# Fitting a minibinder to a bacterial acyltransferase

How does a small helical protein grip a surface that is mostly greasy but interrupted by polar loops? Hydrophobic side chains must match its shape, while any polar group they bury needs a hydrogen-bond partner. This site on a Bacillota 1-acyl-sn-glycerol-3-phosphate acyltransferase poses that problem to a 71-residue minibinder.

Target sequence: MFYRLCRGLFRILFTFLCRWEIEGLQNVPEKGPVLIIANHISNWDPIVVGSALKRQVHFMAKQELFKIPVLSLIIKALGAFPVDRQRVDRAAIRRALELLENGKVVCIFPEGTRSKSGELLAPNSGAAYLALKSGAPVCPVALLGTDHIFSRGCFRKFRVRIGPLLDLRGQDRRDYQQVAFLMMEKIRELFSSSAQISRNLFSPAENTIKEKKGIG

Starting binder: MTEEEKEMEKLFKAAERDLKEYGKSPDDRFLYLSIFLVILIFGLLRNPGSFELYAKFFAEFMAAYEEAAKQ

Folding the sequences together gives this model.
């Protein structure tokens, strides 16, 4: 009940105040396991993804968020569980695999941290490990503008773009980093129809080059 | 106060503390305001008779919100 209330109230807020736009909801299977992979630019992002999808989404969220009492209550009610991003967190991975084995929806942010610049960061291999180990369908999601939902005294529009399921067949299952880069590339492709948003190509982690912004 | 009202008071006061400590940007302050409103609506759906008490906590939260926004 609390999950449905939270989702409903945030959907009302996003619809009437932020005028959010959701594309590609039909790409998420109605039943069975799904691994959602999304970029991460805001503390809002778990709530945005959880509110956008029709199915309850279980998030791997950094454990520091679970030390914030009221935020942790809300994100737990929405399905989040903690992960230690500074070390291999076997319990969080096992929990995610268990949820996927039980036909649930799990969301992971392959970047491992929130991008402060709005640019996509280099991924870690955790998302690739979950995808390959579980065998679950992988659904890329791009979050655009969730880092400035309320700015300059106004509510701002943001977008959720849900891409088609990824085909990971033929990928080397022992090269998790290569699969993780493929996942980030698929998220980046969802940004292509919004070239005006993609204004910078380098990352704070110094793993990417940067500039702008030709559409290719 | 009833037991439910005591539990809700803890949540409202925790939300106020989270706002003061983590509400550094306008987006984050609005996030905590939105969370407070969700908790408030949940509490009122379960116990409408607590409206005056919960409205007092909302007023306290809004005072903290306005103070945080001055930074």
């Amino acid at each position: 009940m609390f999950y449905r209330l939270c989702r409903g109230l945030f959907r009302i807020l996003f619809t009437f105040l932020c005028r959010w736009e959701i594309e590609g909801l039909q790409n998420v299977p109605e039943k069975g396991p799904v691994l959602i992979i999304a970029n991460h630019i805001s503390n809002w992002d778990p709530i945005v993804v959880g509110s956008a999808l029709k199915r309850q989404v279980h998030f791997m969220a950094k454990q520091e968020l679970f030390k914030i009492p009221v935020l942790s209550l809300i994100i737990k009610a929405l399905g989040a569980f903690p992960v230690d991003r500074q070390r291999v967190d076997r319990a969080a991975i096992r929990r995610a695999l268990e949820l996927l084995e039980n036909g649930k929806v799990v969301c992971i942010f392959p970047e491992g941290t929130r991008s402060k610049s709005g640019e996509l960061l280099a991924p870690n291999s955790g998302a690739a490990y979950l995808a390959l180990k579980s065998g679950a369908p992988v659904c890329p999601v791009a979050l655009l503008g969730t880092d400035h939902i309320f700015s300059r005294g106004c509510f701002r529009k943001f977008r959720v773009r849900i891409g088609p399921l990824l085909d990971l067949r033929g990928q080397d299952r022992r090269d998790y980093q290569q699969v993780a880069f493929l996942m980030m590339e698929k998220i980046r492709e969802l940004f292509s129809s919004s070239a005006q948003i993609s204004r910078n190509l380098f990352s704070p982690a110094e793993n990417t080059i940067k500039e702008k912004k030709g559409i290719g | 106060m009833t037991e439910e009202e005591k539990e809700m008071e803890k949540l409202f006061k925790a939300a106020e503390r989270d706002l003061k400590e983590y509400g550094k940007s306008p987006d984050d302050r609005f996030l905590y305001l939105s969370i407070f409103l969700v908790i408030l609506i949940f509490g009122l759906l379960r116990n409408p008779g607590s409206f005056e008490l919960y409205a007092k906590f909302f007023a306290e939260f809004m005072a903290a919100y306005e103070e945080a926004a001055k930074q």

All structures and binding outcomes here are computed predictions, not measurements. Each round mutates the incumbent, the best design so far, and is judged against it. Binder positions 14 to 22 lie in its first helix, and 26 to 45 in its second.

## Round 1: D27N/S34A

The binder's Asp27 hydrogen-bonds to target Trp44 and the loop backbone from His148 to Phe150, while Ser34 grazes target Phe10, Leu13 and Trp44. After D27N/S34A, the binder likely binds much tighter, and this variant becomes the incumbent.

Asn27 trades the His148 hydrogen bond for bonds to target Ser42 and the backbone of Thr146 and Asp147, and Ala34 packs against Trp44. An amide can donate hydrogen bonds where a carboxylate only accepts, and alanine suits greasy surroundings, so both may contribute.

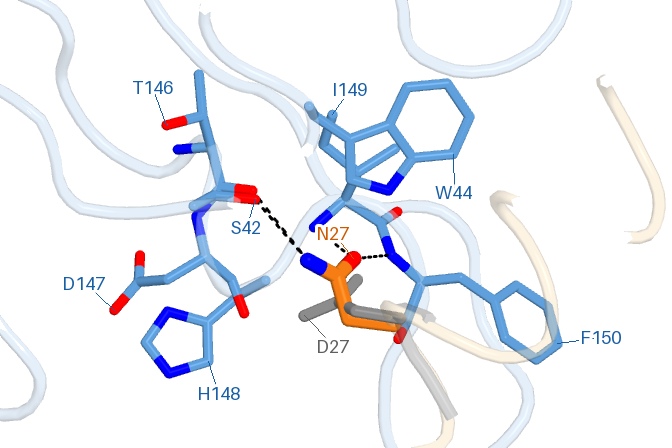
D27N beside target Ser42, Trp44 and Thr146 to Phe150, with the old side chain gray, the new one orange and target residues blue. The close-ups each come from a single predicted structure, whose polar contacts are dashed; the description keeps to bonds found in a majority of the models.

## Round 2: I39Q/F42W

The binder's Ile39 rests on target Leu73, and Phe42 on target Phe2 and Leu5. I39Q/F42W is predicted to be unfavorable for binding.

Trp42 additionally reaches Met1, but Gln39 only brushes Val70 and Leu73. Lost hydrophobic packing may outweigh the larger ring's reach.

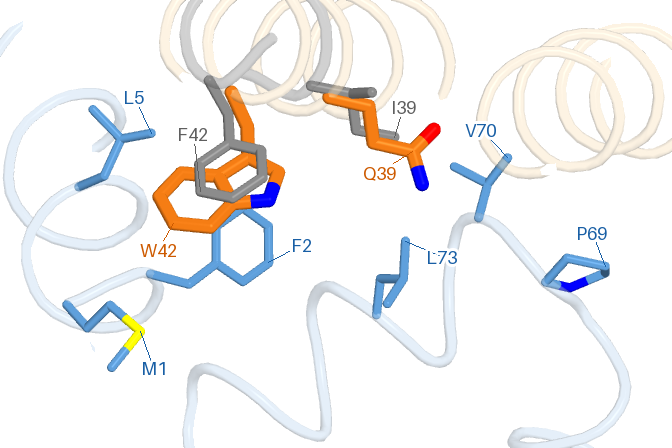
F42W and I39Q near target Met1, Phe2, Leu5, Val70 and Leu73.

## Round 3: R17Y/L31F

The binder's Arg17 skims target Pro69, and Leu31 lies against target Asn43 and Trp44. Here's what R17Y/L31F does in the prediction: it lowers affinity.

Tyr17 finds no lasting contact. Phe31 extends to target Ile47 and Leu71, but binder Ile35 loses Val70 and Leu71, suggesting that the ring crowds its neighbor.

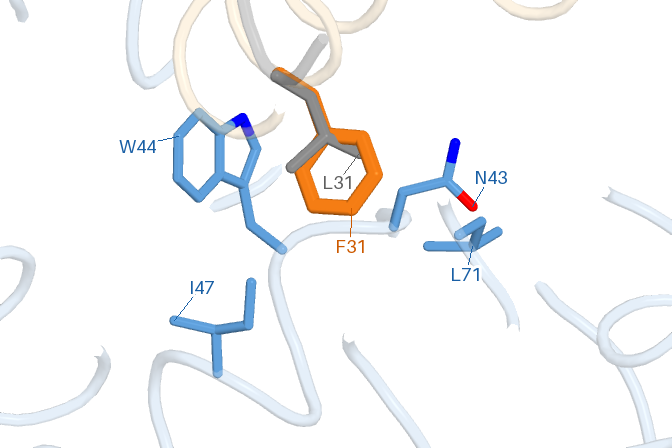
L31F among target Asn43, Trp44, Ile47 and Leu71.

## Round 4: A15V/A34R/F42E

The binder's Ala15 meets target Val70, Ala34 meets Trp44, and Phe42 covers Phe2 and Leu5. For the A15V/A34R/F42E variant, binding probably deteriorates sharply.

No reliable complex emerges. Placing two charges against hydrophobic surface is a plausible cause, especially with arginine in a space that alanine filled.

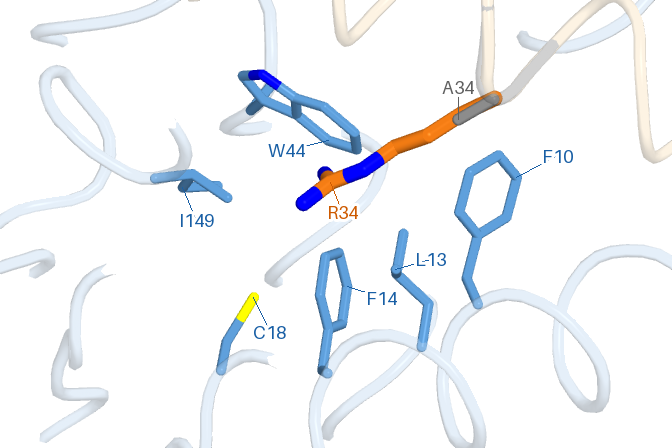
A34R, overlaid on the earlier design's pose, near target Phe10, Leu13, Trp44 and Ile149.

## Round 5: A14S/N27T

The binder's Ala14 lies at the fringe of target Pro69 and Val70, while Asn27 bridges target Ser42, Trp44 and the Thr146 loop. After A14S/N27T, the binder is expected to lose affinity relative to the incumbent.

Ser14 contacts Pro69, but Thr27 lacks the bonds to Ser42, Thr146 and Ile149. Threonine is probably too short to sustain the network.

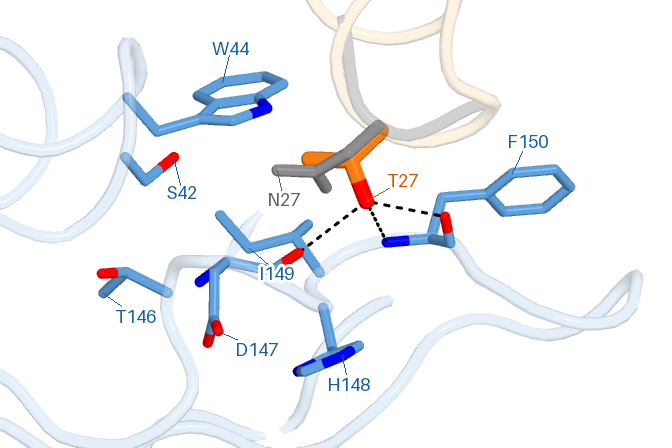
N27T beside target Ser42, Trp44 and Thr146 to Phe150.

## Round 6: I41V/F42Y

The binder's Ile41 touches target Leu9, and Phe42 touches Phe2 and Leu5. After I41V/F42Y, the binder likely binds as before, so the incumbent stays.

Both replacements keep the same partners. This end of the helix apparently tolerates one less carbon and an added hydroxyl.

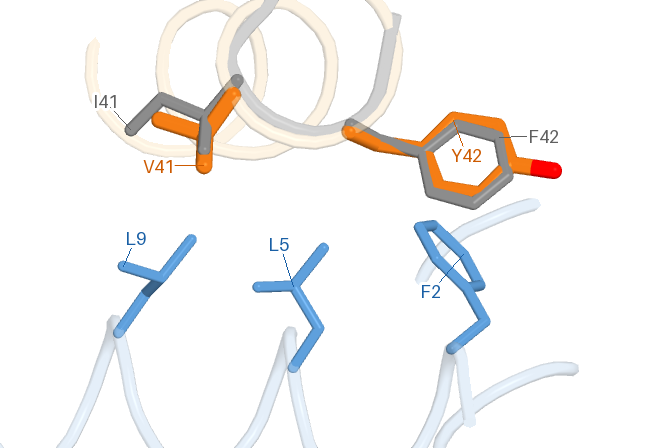
F42Y and I41V against target Phe2, Leu5 and Leu9.

## Round 7: F30P/L31F

The binder's Phe30 nestles among target Leu13, Trp44, Phe150 and Phe155, and Leu31 contacts Asn43 and Trp44. F30P/L31F is predicted to be strongly unfavorable for binding.

The binder's placement becomes uncertain. Proline removes the ring from an aromatic cluster and may distort the helix, while Phe31 was already suspect in round 3.

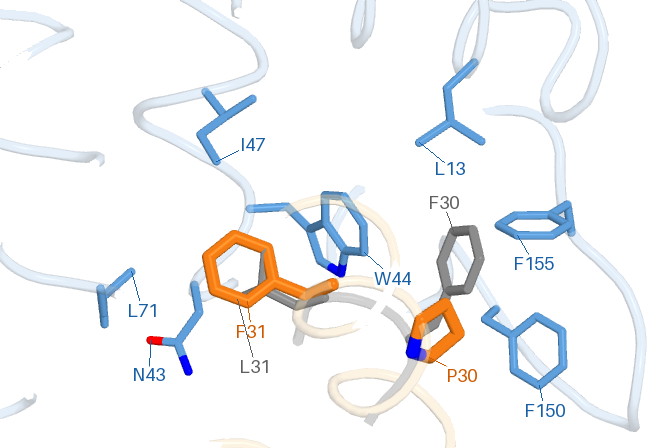
F30P and L31F with target Leu13, Asn43, Trp44, Phe150 and Phe155.

## Round 8: Y22F/N27D

The binder's Tyr22 leans on target Ile68, and Asn27 holds the Thr146 loop. Here's what Y22F/N27D does to modelled affinity: it lowers it greatly.

Phe22 still meets Ile68, whereas Asp27 gives up the bonds to Ser42, Thr146 and Asp147. This supports a role for the amide in round 1, although the missing tyrosine hydroxyl could also matter.

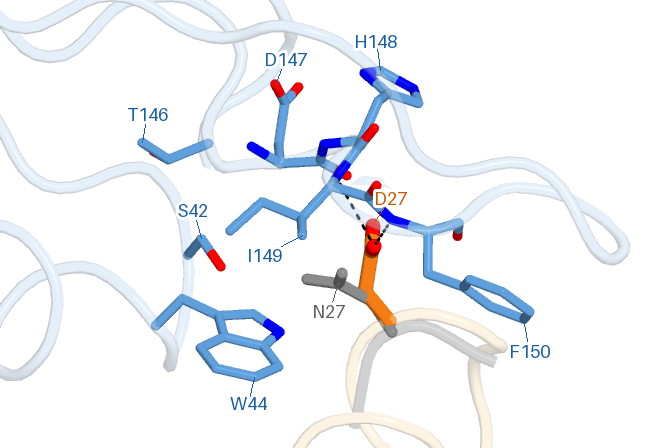
N27D beside target Ser42, Trp44 and Thr146 to Phe150.

## Round 9: D28S/I35E/I39R

The binder's Asp28 hydrogen-bonds to target Asn43, Ile35 contacts Val70, Leu71 and Ile74, and Ile39 contacts Leu73. For the D28S/I35E/I39R variant, binding probably deteriorates severely.

No dependable binding arrangement is found. The aliphatic patch likely offers the new charges nothing in exchange for shedding water, and serine may not reach Asn43.

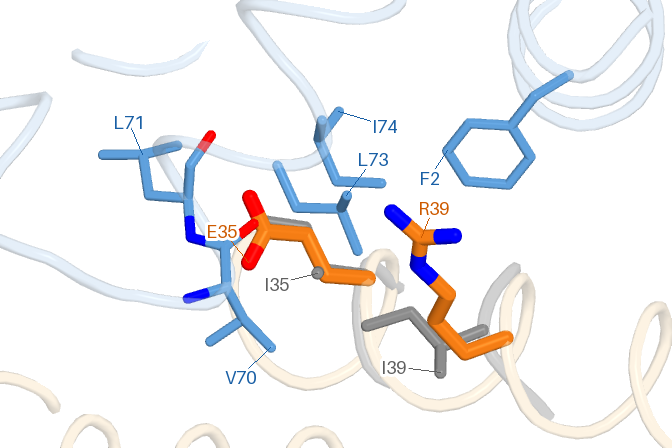
I35E and I39R, overlaid on the earlier design's pose, near target Val70, Leu71, Leu73 and Ile74.

## Round 10: I35L/F42Y

The binder's Ile35 sits on target Val70, Leu71 and Ile74, and Phe42 on Phe2 and Leu5. After I35L/F42Y, the binder is expected to gain affinity over the incumbent, which it replaces.

Leu35 keeps Leu71 and Ile74, binder Val38 exchanges Cys6 for Ile74, and Tyr42 retains its partners. Since F42Y was part of a neutral pair in round 6, leucine is the likelier contributor, perhaps through better fit or its preference for helices.

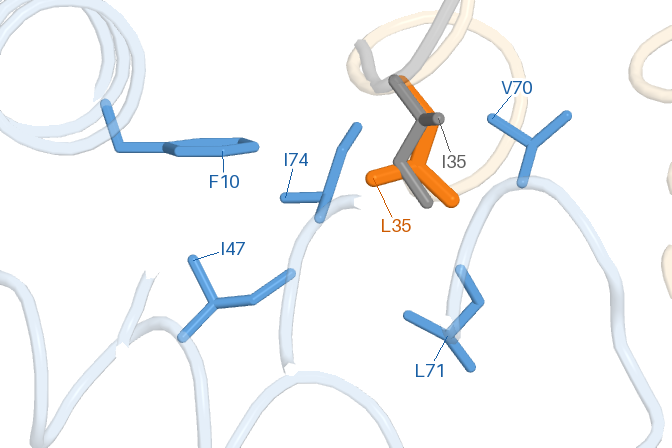
I35L among target Phe10, Ile47, Val70, Leu71 and Ile74.

## Round 11: Y22D/N27L

The binder's Tyr22 covers target Ile68, and Asn27 bonds to Ser42 and the loop backbone. After Y22D/N27L, the binder likely binds far more loosely.

The complex cannot be modelled with confidence. Leucine approximates asparagine's size but its side chain cannot hydrogen-bond, and aspartate is presumably a poor partner for Ile68.

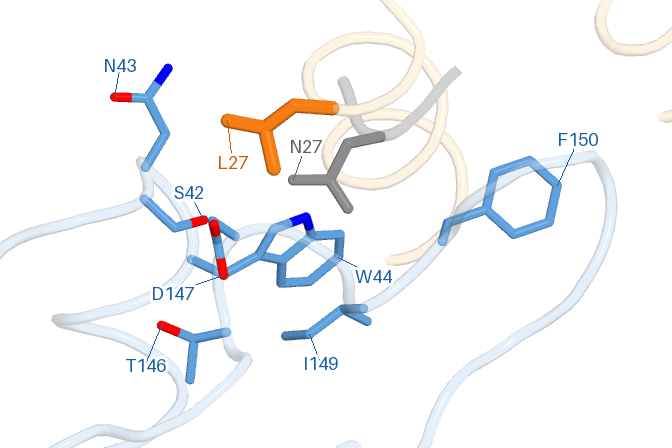
N27L near target Ser42, Asn43, Trp44, Thr146, Asp147, Ile149 and Phe150.

## Round 12: F30D/L45F

The binder's Phe30 contacts target Leu13, Trp44, Ile149, Phe150 and Phe155, and Leu45 contacts Leu5. F30D/L45F is predicted to be highly unfavorable for binding.

The prediction settles on no clear pose. As in round 7, losing the Phe30 ring is the probable cause, here compounded by a charge in a hydrophobic pocket.

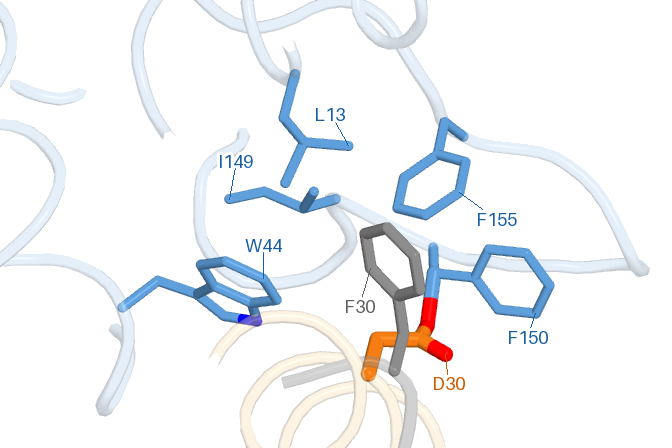
F30D among target Leu13, Trp44, Ile149, Phe150 and Phe155.

## Round 13: D18E/I41K/L45S

The binder's Asp18 touches target Ile68 and bonds to the Val70 backbone, while Ile41 and Leu45 cover Leu9 and Leu5. Here's what D18E/I41K/L45S does to predicted affinity: it lowers it.

Glu18 adds packing on Pro69 and Val70 and a bond to the Leu71 backbone. However, Lys41 shifts from Leu9 to Leu5, and Ser45 loses steady contact. Those losses may mask a useful mutation.

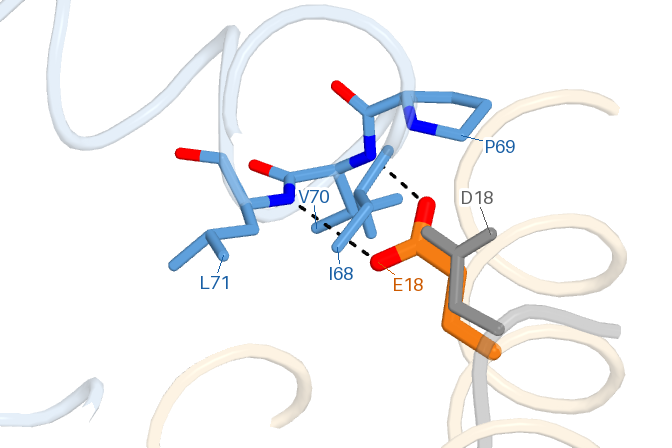
D18E beside target Ile68, Pro69, Val70 and Leu71.

## Round 14: A14I/P26Q/L31I

In the incumbent, Ala14 contacts target Pro69, Pro26 grazes Phe150, and Leu31 meets Asn43 and Trp44. For the A14I/P26Q/L31I variant, binding probably deteriorates markedly.

Both isoleucines keep their predecessors' partners, and Gln26 gains bonds to the backbone of target Arg152 and Gly153. Yet binder Phe30 loses Ile149, Ala34 moves from Trp44 to Phe10, and Val38 loses Ile74. The helix may be reseated, though the contacts do not fully explain so large a drop.

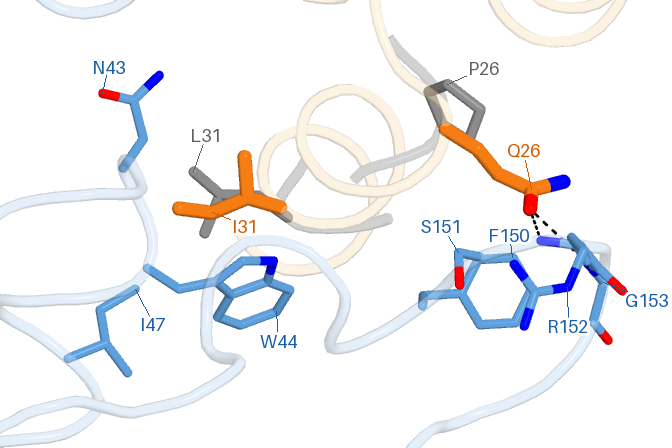
P26Q and L31I with target Asn43, Trp44, Ile47 and Phe150 to Gly153.

## Round 15: A14L/D18E/I41V

The binder's Ala14 touches target Pro69, Asp18 engages Ile68 and the Val70 backbone, and Ile41 touches Leu9. After A14L/D18E/I41V, the binder is expected to gain affinity, and it becomes the incumbent.

Glu18 repeats its extra contacts from round 13, this time with Leu45 intact and Val41 still on Leu9. Glutamate's longer reach plausibly helps, as may the larger Leu14 against Pro69, but neither is tested alone.

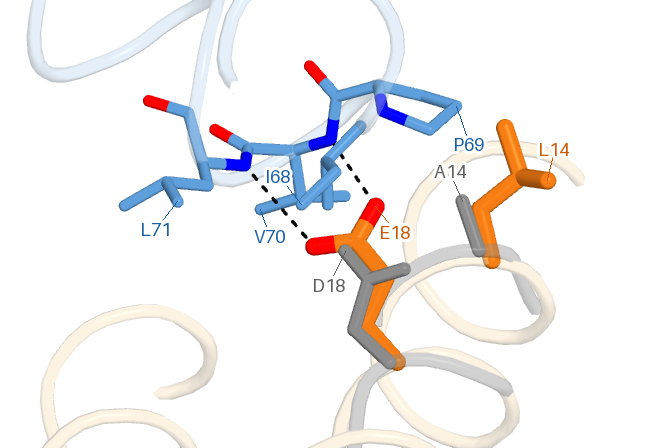
D18E and A14L beside target Ile68, Pro69, Val70 and Leu71.

## Round 16: Y22F/N27T

The binder's Tyr22 still rests on target Ile68, and Asn27 still links Ser42 to the Thr146 loop. After Y22F/N27T, the binder likely binds much more loosely.

No convincing pose is obtained. Threonine probably weakens the network again, and the steeper fall than in round 5 hints that Y22F also carries a cost.

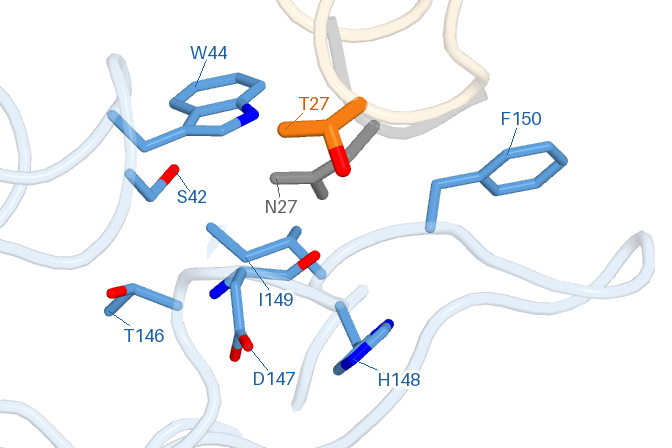
N27T, overlaid on the earlier design's pose, beside target Ser42, Trp44 and Thr146 to Phe150.

## The resulting design

The best design comes from round 15 and carries A14L/D18E/D27N/S34A/I35L/I41V/F42Y. Its interface is confidently modelled, and it is predicted to bind far better than the starting binder.

Final binder: MTEEEKEMEKLFKLAERELKEYGKSPNDRFLYLALFLVILVYGLLRNPGSFELYAKFFAEFMAAYEEAAKQ

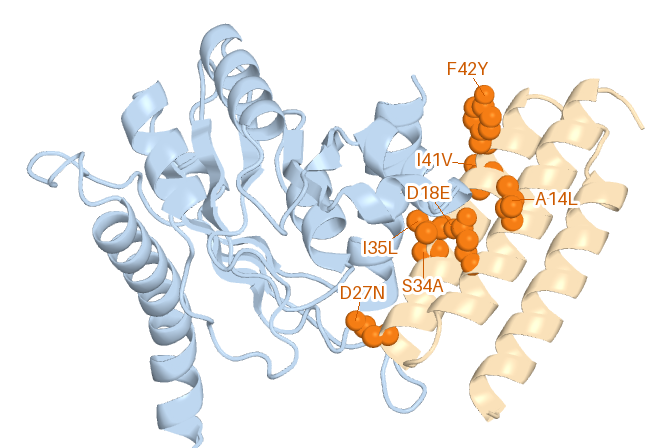
The whole final complex, with the target pale blue, the binder pale orange and side chains that differ from the start as orange spheres.

## What this target wants

The predictions favor a precise polar anchor beside a long hydrophobic face. The binder's Asn27 supplies the anchor, its amide reaching target Ser42 and the Thr146 loop, with Asp28 bonding to Asn43 nearby. Aromatic Phe30 fills the cluster around target Trp44 and Phe150, supported by Leu31 and a small Ala34.

Further along the binder, the favored arrangement has aliphatic Leu35, Val38 and Ile39 around target Ile74, then valine or isoleucine at 41, an aromatic ring at 42 and Leu45 over target Phe2, Leu5 and Leu9. On the first helix, Leu14, Ala15 and Tyr22 cover target Ile68 to Val70, while Glu18 reaches the Val70 and Leu71 backbone.

The predictions disfavor replacing Asn27 or Phe30, putting phenylalanine or isoleucine at 31, and introducing charged or polar side chains along the hydrophobic face. Because mutations always came in groups, these preferences are inferences, and added contacts in one place are worth pursuing only while the rest of the interface holds.